# Editing a minibinder against the bacterial addiction module toxin RelE

Target, RelE: MPPSQLKPTPLPTARKQLRYVGSAQKDLLKFPSEVREEVAHALRVAQRGRKPLSAKPLTGDPAFKGASTLEIVEDHDTNTYRVIITVKYPEVVYVIDAFQKKSTSGISTPQKDIRRIKARLKTAAAEYAKEFKASGAK

Starting binder: MSEKEKEMREYIRAAIKIIEEHEKRIGRKLSSLEMFDMALDILMGNKVDFDAELILEEIKMWKKANR

Computed backbone of the complex, before any changes:
Amino acid sequence: MPPSQLKPTPLPTARKQLRYVGSAQKDLLKFPSEVREEVAHALRVAQRGRKPLSAKPLTGDPAFKGASTLEIVEDHDTNTYRVIITVKYPEVVYVIDAFQKKSTSGISTPQKDIRRIKARLKTAAAEYAKEFKASGAK
Amino acid sequence: MSEKEKEMREYIRAAIKIIEEHEKRIGRKLSSLEMFDMALDILMGNKVDFDAELILEEIKMWKKANR
Repeated sequence: MPPSQLKPTPLPTARKQLRYVGSAQKDLLKFPSEVREEVAHALRVAQRGRKPLSAKPLTGDPAFKGASTLEIVEDHDTNTYRVIITVKYPEVVYVIDAFQKKSTSGISTPQKDIRRIKARLKTAAAEYAKEFKASGAK
Repeated sequence: MSEKEKEMREYIRAAIKIIEEHEKRIGRKLSSLEMFDMALDILMGNKVDFDAELILEEIKMWKKANR
């Protein structure tokens, strides 16, 4: 189909809900405005069931197998900002964590960050069961 | 620029024209995020492959040239 034959969409594409775990929303709001804008665009892509280009599967622990836990990476000035999301669930994207990686570290994700992410993934699973399994009983 | 990227940009620009016509019909200019959402909906609804970073770049260039 040539570009000139694109048709307007009669309805918006279905979108997953967006939920934040723990302090993730507060932490994201502390990022520079340019970073927040890039993350907002990435989240809109994720909410449509597509993998954002700036996202990659989180690695470094067996709890992240299955590639449903994604890390959005945004560079700004001399800093790197990371936003962890899970796209495991059909109805909702959970924002698990948001943090700045210190440029002087140069090291992979610290164990304290991995432990926090794992704990928040369990929180997301519990919240999902409470909200969607209960509503799905209708 | 690769041939695939060039083709993607052509589809994105066509989507932006649809958005501009929509703005005229409703009498209101969309925010950058609203344009991004609408472009995603148009491209996905037409089953066109795309790179979301290219959508953002094309919207920014279009706004600079037209606003």

All structures and binding effects here were computed rather than measured, so they may be mistaken.

## Mutant 1: N46Q

N46Q left predicted affinity essentially unchanged. N46, on the binder's second helix, lay against M1 and L6 in the target's N-terminal loop and hydrogen-bonded to the backbone of K7. Glutamine kept that bond and the L6 contact, while trading M1 for packing against K7. Both side chains end in an amide, which probably made the extra length tolerable. The starting design remained the baseline.

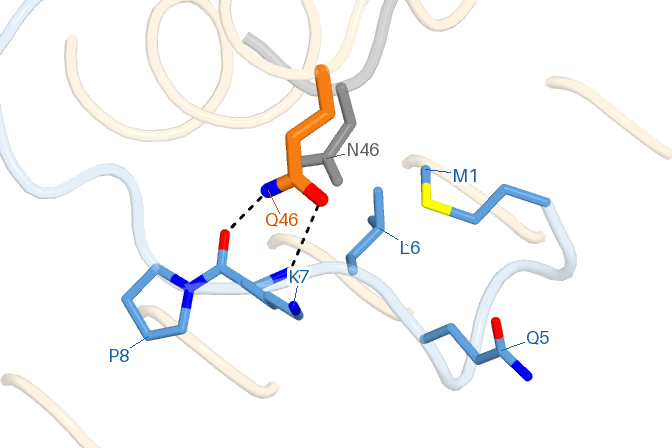
N46Q near target M1, L6 and K7, with the old side chain in gray, the new one in orange and target residues in blue. These views use one predicted model apiece and draw its polar contacts as dashes; the discussion ignores those that don't recur across predictions.

## Mutant 2: I18G and F36L

I18G with F36L gave a poorer predicted binder. I18, on the binder's first helix, had covered target L6 and P8, whereas glycine only grazed P8. F36, on the second helix, had spanned H41, R44 and V45 on a target helix, but leucine reached only H41. Both edits removed hydrophobic surface, and glycine also tends to weaken helices, so either could be responsible. Neither was kept.

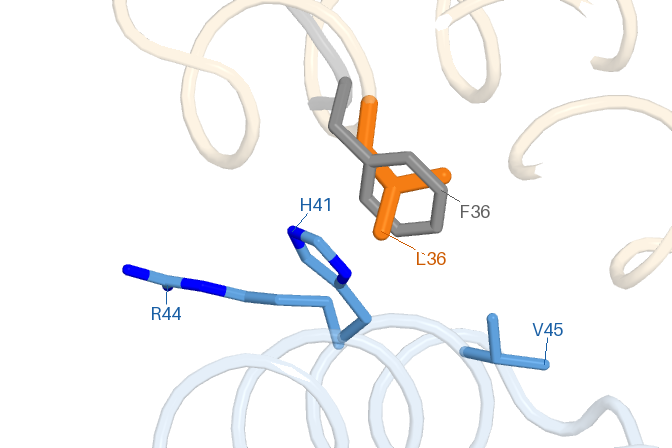
F36L beside target H41, R44 and V45.

## Mutant 3: D37H and I42V

Predicted affinity decreased sharply with D37H and I42V, and no reliable bound structure emerged. On the binder's second helix, D37 had formed salt bridges with target R15, R44 and R48, while I42 only brushed L6, K7 and T9. Histidine cannot supply the negative charge that suits an arginine cluster, making it the likelier culprit, though the smaller valine may have contributed. The baseline stayed as it was.

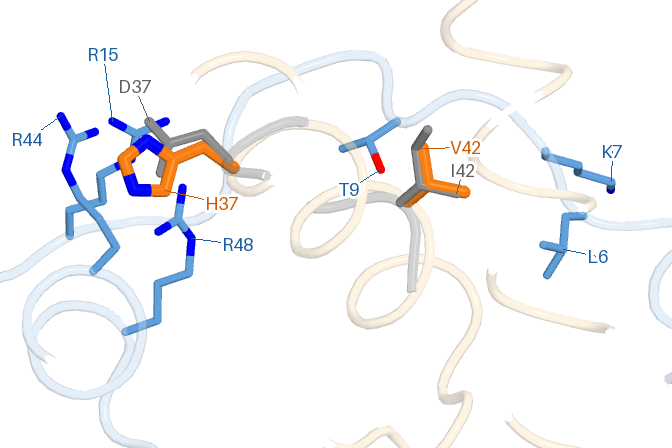
D37H and I42V overlaid on the baseline pose, with target L6, K7, R15, R44 and R48.

## Mutant 4: A14D and D51W

The combination of A14D and D51W was predicted to improve binding. A14, on the binder's first helix, had touched target P3 and L6, and aspartate retained only L6. In the binder's loop before the third helix, D51 had skimmed target L53, while tryptophan found no lasting partner. Binder I42 now packed against L6, but binder Y11 and N46 lost some contacts near the target's N-terminus. These shifts do not explain the gain or show which edit caused it. Both edits entered the baseline.

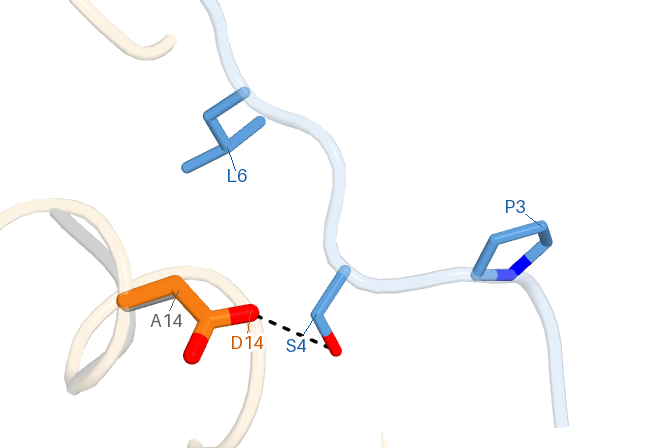
A14D next to target P3, S4 and L6.

## Mutant 5: L56R

With L56R alone, predicted affinity increased. L56, on the binder's third helix, had rested against target H41. Arginine preserved that packing and added a salt bridge to target E38. Its long stem can stand in for leucine while its charged tip reaches an acid, a plausible source of the gain even though binder D41 lost contacts with target P12 and T13. R56 was carried forward.

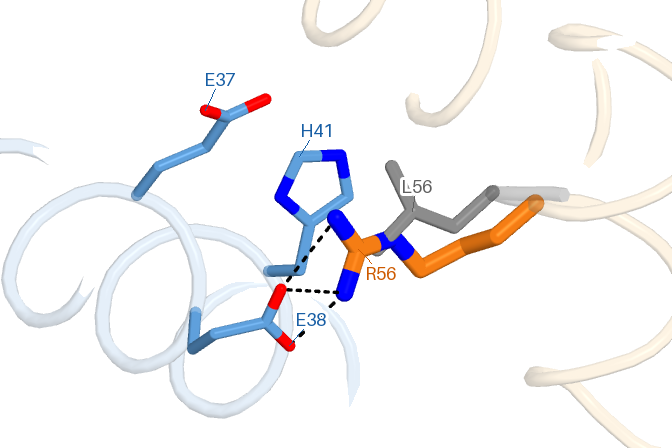
L56R beside target E37, E38 and H41.

## Mutant 6: Y11L and L33I

Y11L plus L33I was a much poorer predicted binder, with no dependable placement on the target. Y11, on the binder's first helix, had packed against target L6, and L33, on the second, against A40, H41 and R44. Leucine lacks tyrosine's broad ring, and isoleucine branches closer to the backbone than leucine does. Both sites stayed hydrophobic, so shape may have mattered at one or both. The pair was discarded.

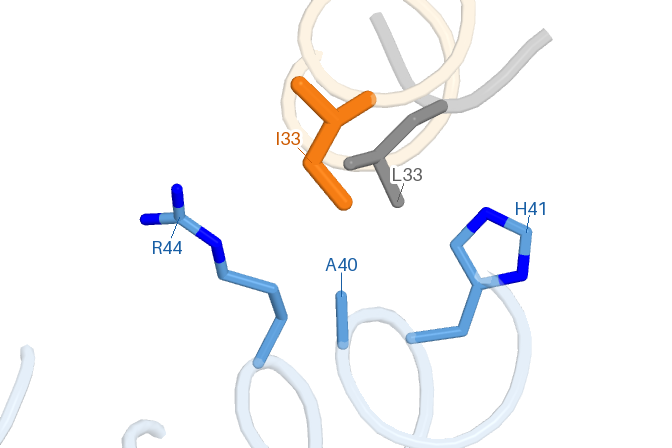
L33I with target A40, H41 and R44.

## Mutant 7: D37Q and I42E

D37Q and I42E together were predicted to impair binding severely, leaving the complex unresolved. In this baseline, binder D37 formed salt bridges with target R44 and R48, and binder I42 leaned on target L6. Glutamine can hydrogen-bond but carries no charge, while glutamate would put a charge beside a nonpolar side chain. Either mismatch could account for the result, and the baseline was retained.

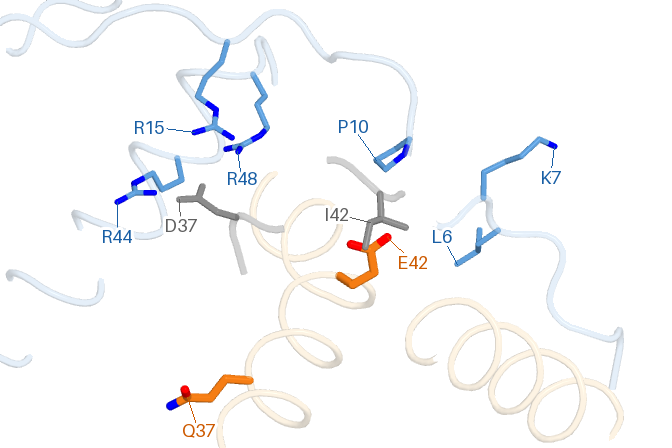
D37Q and I42E superimposed on the baseline pose, with target L6, R15, R44 and R48.

## Mutant 8: D41I and M44Y

A large decrease in predicted affinity followed D41I and M44Y, and the binder could not be placed with confidence. Both positions lie on its second helix, where D41 had paired with target R15 and R48, and M44 had fitted against T13, R48 and R50. Isoleucine removed an acid facing the arginines, and tyrosine replaced a flexible chain with a bulky ring. Lost charge pairing, crowding or both may have been involved. Neither edit went forward.

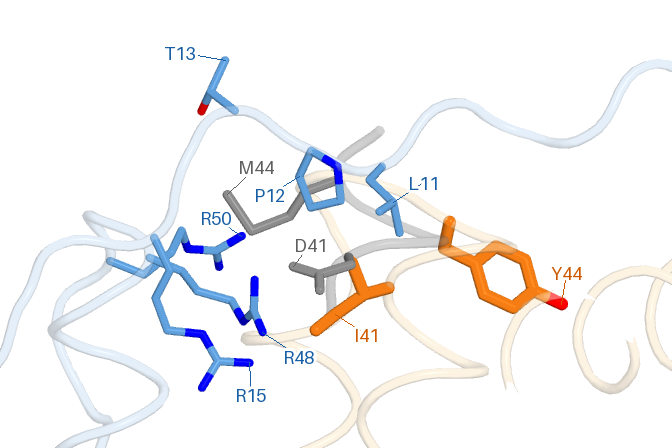
D41I and M44Y among target T13, R15, R48 and R50.

## Mutant 9: G45V

G45V by itself made a far poorer predicted binder. G45, on the binder's second helix, had sat just within reach of target P10, L11 and T13, and valine made only glancing contact with T9 and T13. Binder E10 and D14 picked up contacts near the target's N-terminus, while binder F50 lost its backbone hydrogen bond to target R50. This suggests that glycine leaves room for the target's loop and that valine forced a shift. Glycine stayed.

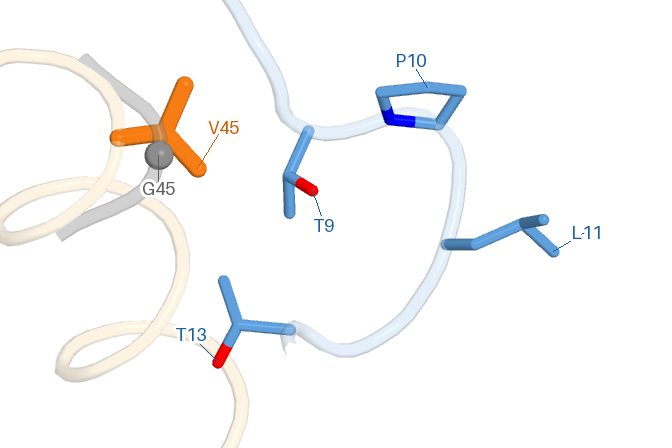
G45V alongside target T9, P10, L11 and T13.

## Mutant 10: D37H and R56Q

Predicted affinity fell steeply for D37H with R56Q, and no trustworthy pose was obtained. The edits removed the charges behind binder D37's salt bridges to target R44 and R48 and binder R56's bridge to target E38. Every mutant that replaced D37 fared this badly, which points to a need for the acid, although each also carried another edit. The baseline did not change.

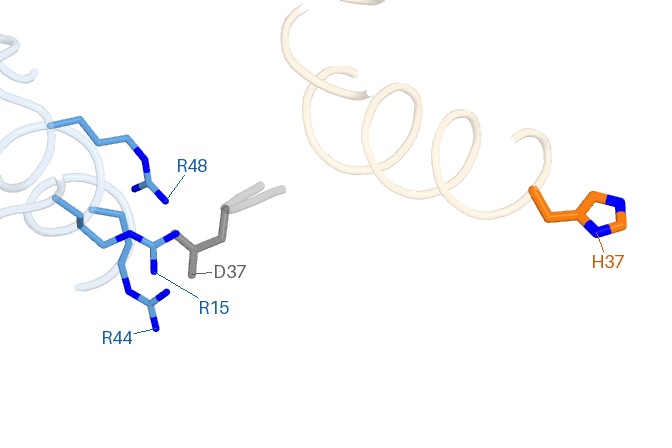
D37H laid onto the baseline pose, facing target R15, R44 and R48.

## Mutant 11: I42K

On its own, I42K was predicted to impair binding greatly, and it yielded no convincing complex. Binder I42 had made a modest contact with target L6. Lysine would bring a positive charge to that nonpolar spot, close to target K7. Since the mutant containing I42E also did badly, a general intolerance of charge here seems more likely than repulsion alone. Isoleucine was retained.

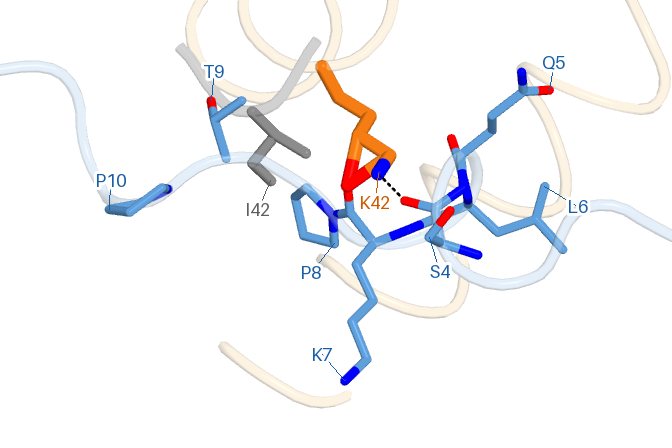
I42K by the target loop running from S4 to P10.

## Mutant 12: A15L and F36I

A15L combined with F36I was a far poorer predicted binder, again without a reliable pose. A15, on the binder's first helix, had only just reached target L6, and leucine may have been too large for its space. Isoleucine removed the ring that binder F36 laid across target H41, R44 and V45. As with F36L, the result fits a preference for an aromatic residue without isolating it. Both edits were dropped.

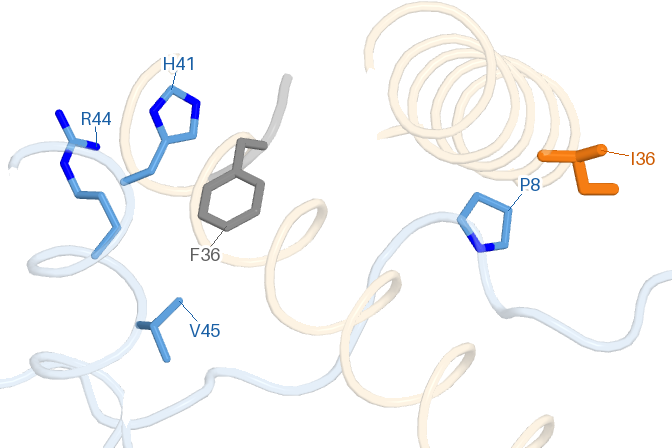
F36I overlaid on the baseline pose, with target P8, H41, R44 and V45.

## Mutant 13: I42L and A52E

Predicted affinity increased with I42L and A52E. Binder position 42 stayed hydrophobic, but its contact moved from target L6 to P8. A52, on the binder's third helix, had scarcely reached target V45. The longer glutamate packed against target P52 and L53 and hydrogen-bonded to the backbone of L53. That new hold on a target loop is an attractive explanation, though leucine's fit may also have helped. The two edits joined the baseline.

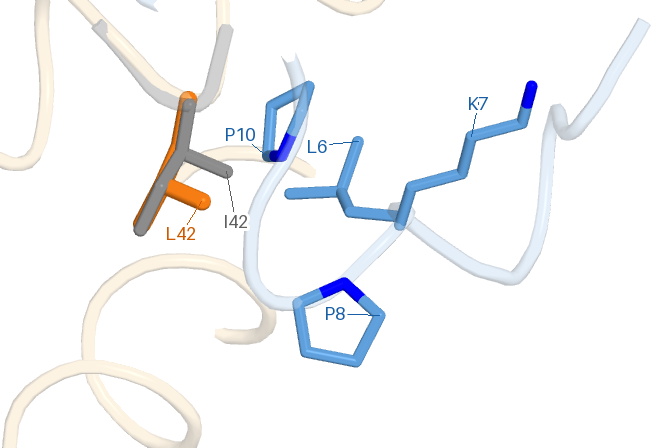
I42L near target L6, K7, P8 and P10.

## Mutant 14: Y11I

The single edit Y11I decreased predicted affinity substantially. Binder Y11 had covered target P3 and L6, whereas isoleucine only grazed L6. Binder D14 and N46 lost their L6 contacts too, although D14 gained one with P3. Taken with the mutant containing Y11L, this suggests that tyrosine helps seat the target's N-terminal loop in a way smaller aliphatic residues cannot. Y11 was kept.

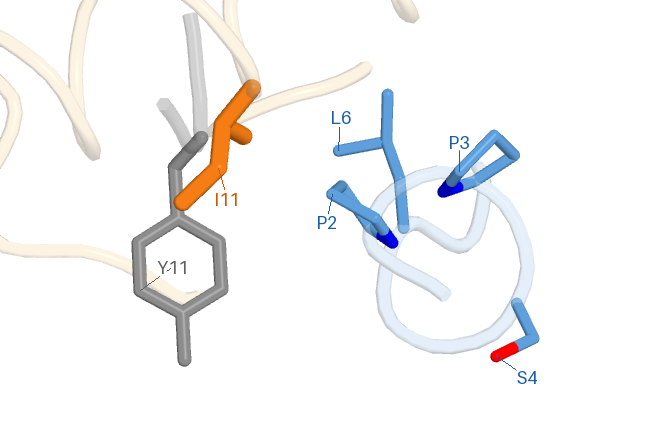
Y11I beside target P2, P3, S4 and L6.

## Mutant 15: M44E and R56K

M44E together with R56K was predicted to impair binding heavily. Binder M44 had packed along target R48 and R50, but glutamate made only marginal contact with R48 and formed no salt bridge. Lysine preserved R56's pairing with target E38 and its packing on H41. Elsewhere, binder N46 lost its hold on target L6 and K7, and binder E53 came close to the like-charged E38. Suspicion falls mainly on M44E, since arginine stems offer nonpolar surface that methionine can use. The baseline stood.

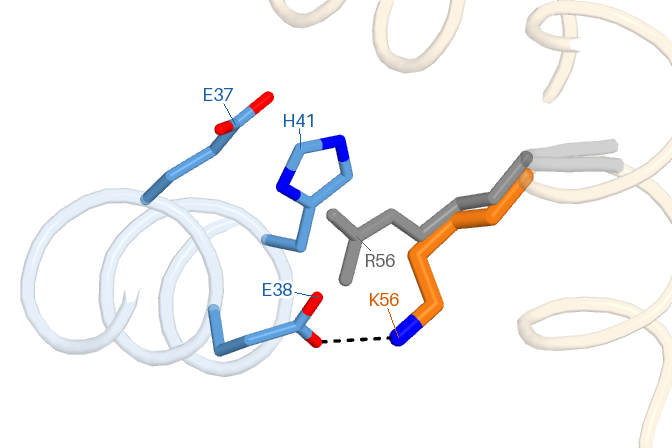
R56K next to target E37, E38 and H41.

## Mutant 16: W51D and R56V

W51D with R56V made no appreciable difference to predicted affinity. Binder W51 had no stable target contact, while the restored aspartate packed against target L53. Valine kept binder position 56 against target H41 but gave up the E38 salt bridge. Binder E52 gained a bridge to target R50, which, along with the L53 contact, may have offset that loss. The baseline kept W51 and R56.

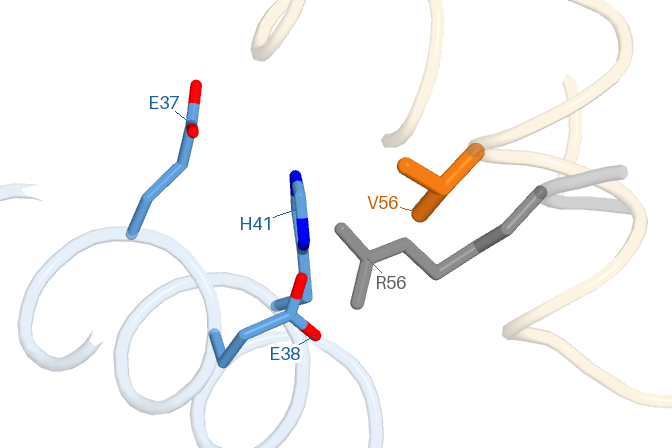
R56V with target E37, E38 and H41.

## The final design

Mutant 13 was the best design overall, carrying A14D, I42L, D51W, A52E and L56R. It was a far better predicted binder than the starting design, with a confidently modelled interface.

Final binder: MSEKEKEMREYIRDAIKIIEEHEKRIGRKLSSLEMFDMALDLLMGNKVDFWEELIREEIKMWKKANR

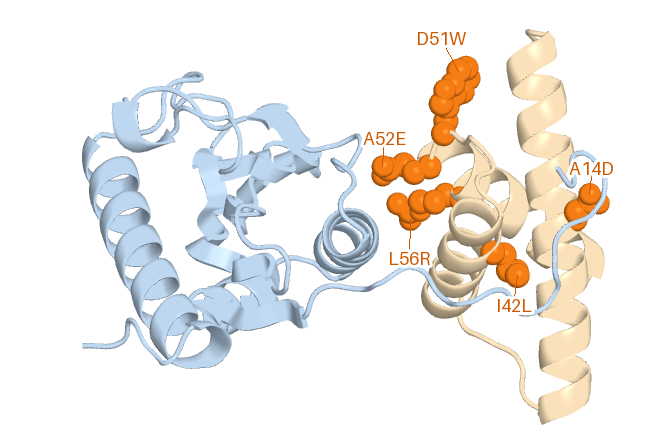
The final complex, with the target in pale blue, the binder in pale orange and side chains that differ from the start as orange spheres.

## What RelE wants from a binder

The predictions favor a central binder helix with acids at 37 and 41, facing target R15, R44 and R48. Around them, binder L33, F36, L40 and M44 supply nonpolar packing along the target surface from A40 to R50. An aromatic ring at 36 and a flexible, uncharged chain at 44 look preferable, though the evidence for these residues and the acids comes from paired edits.

Against the target's N-terminal loop, the models favor tyrosine at binder position 11, leucine or isoleucine at 42 and glycine at 45. Single edits support avoiding isoleucine at 11, lysine at 42 and valine at 45. Binder I18 adds hydrophobic cover, and either asparagine or glutamine at 46 can bond to the backbone of target K7.

On the binder's third helix, the predictions favor glutamate at 52, reaching target P52 and L53, and arginine at 56, which packs on target H41 and pairs with E38, though that bridge appears replaceable. Position 51 seems permissive. The main things to avoid are neutralizing the central acids, trimming the aromatic residues and putting charge or bulk into the close-fitting nonpolar sites.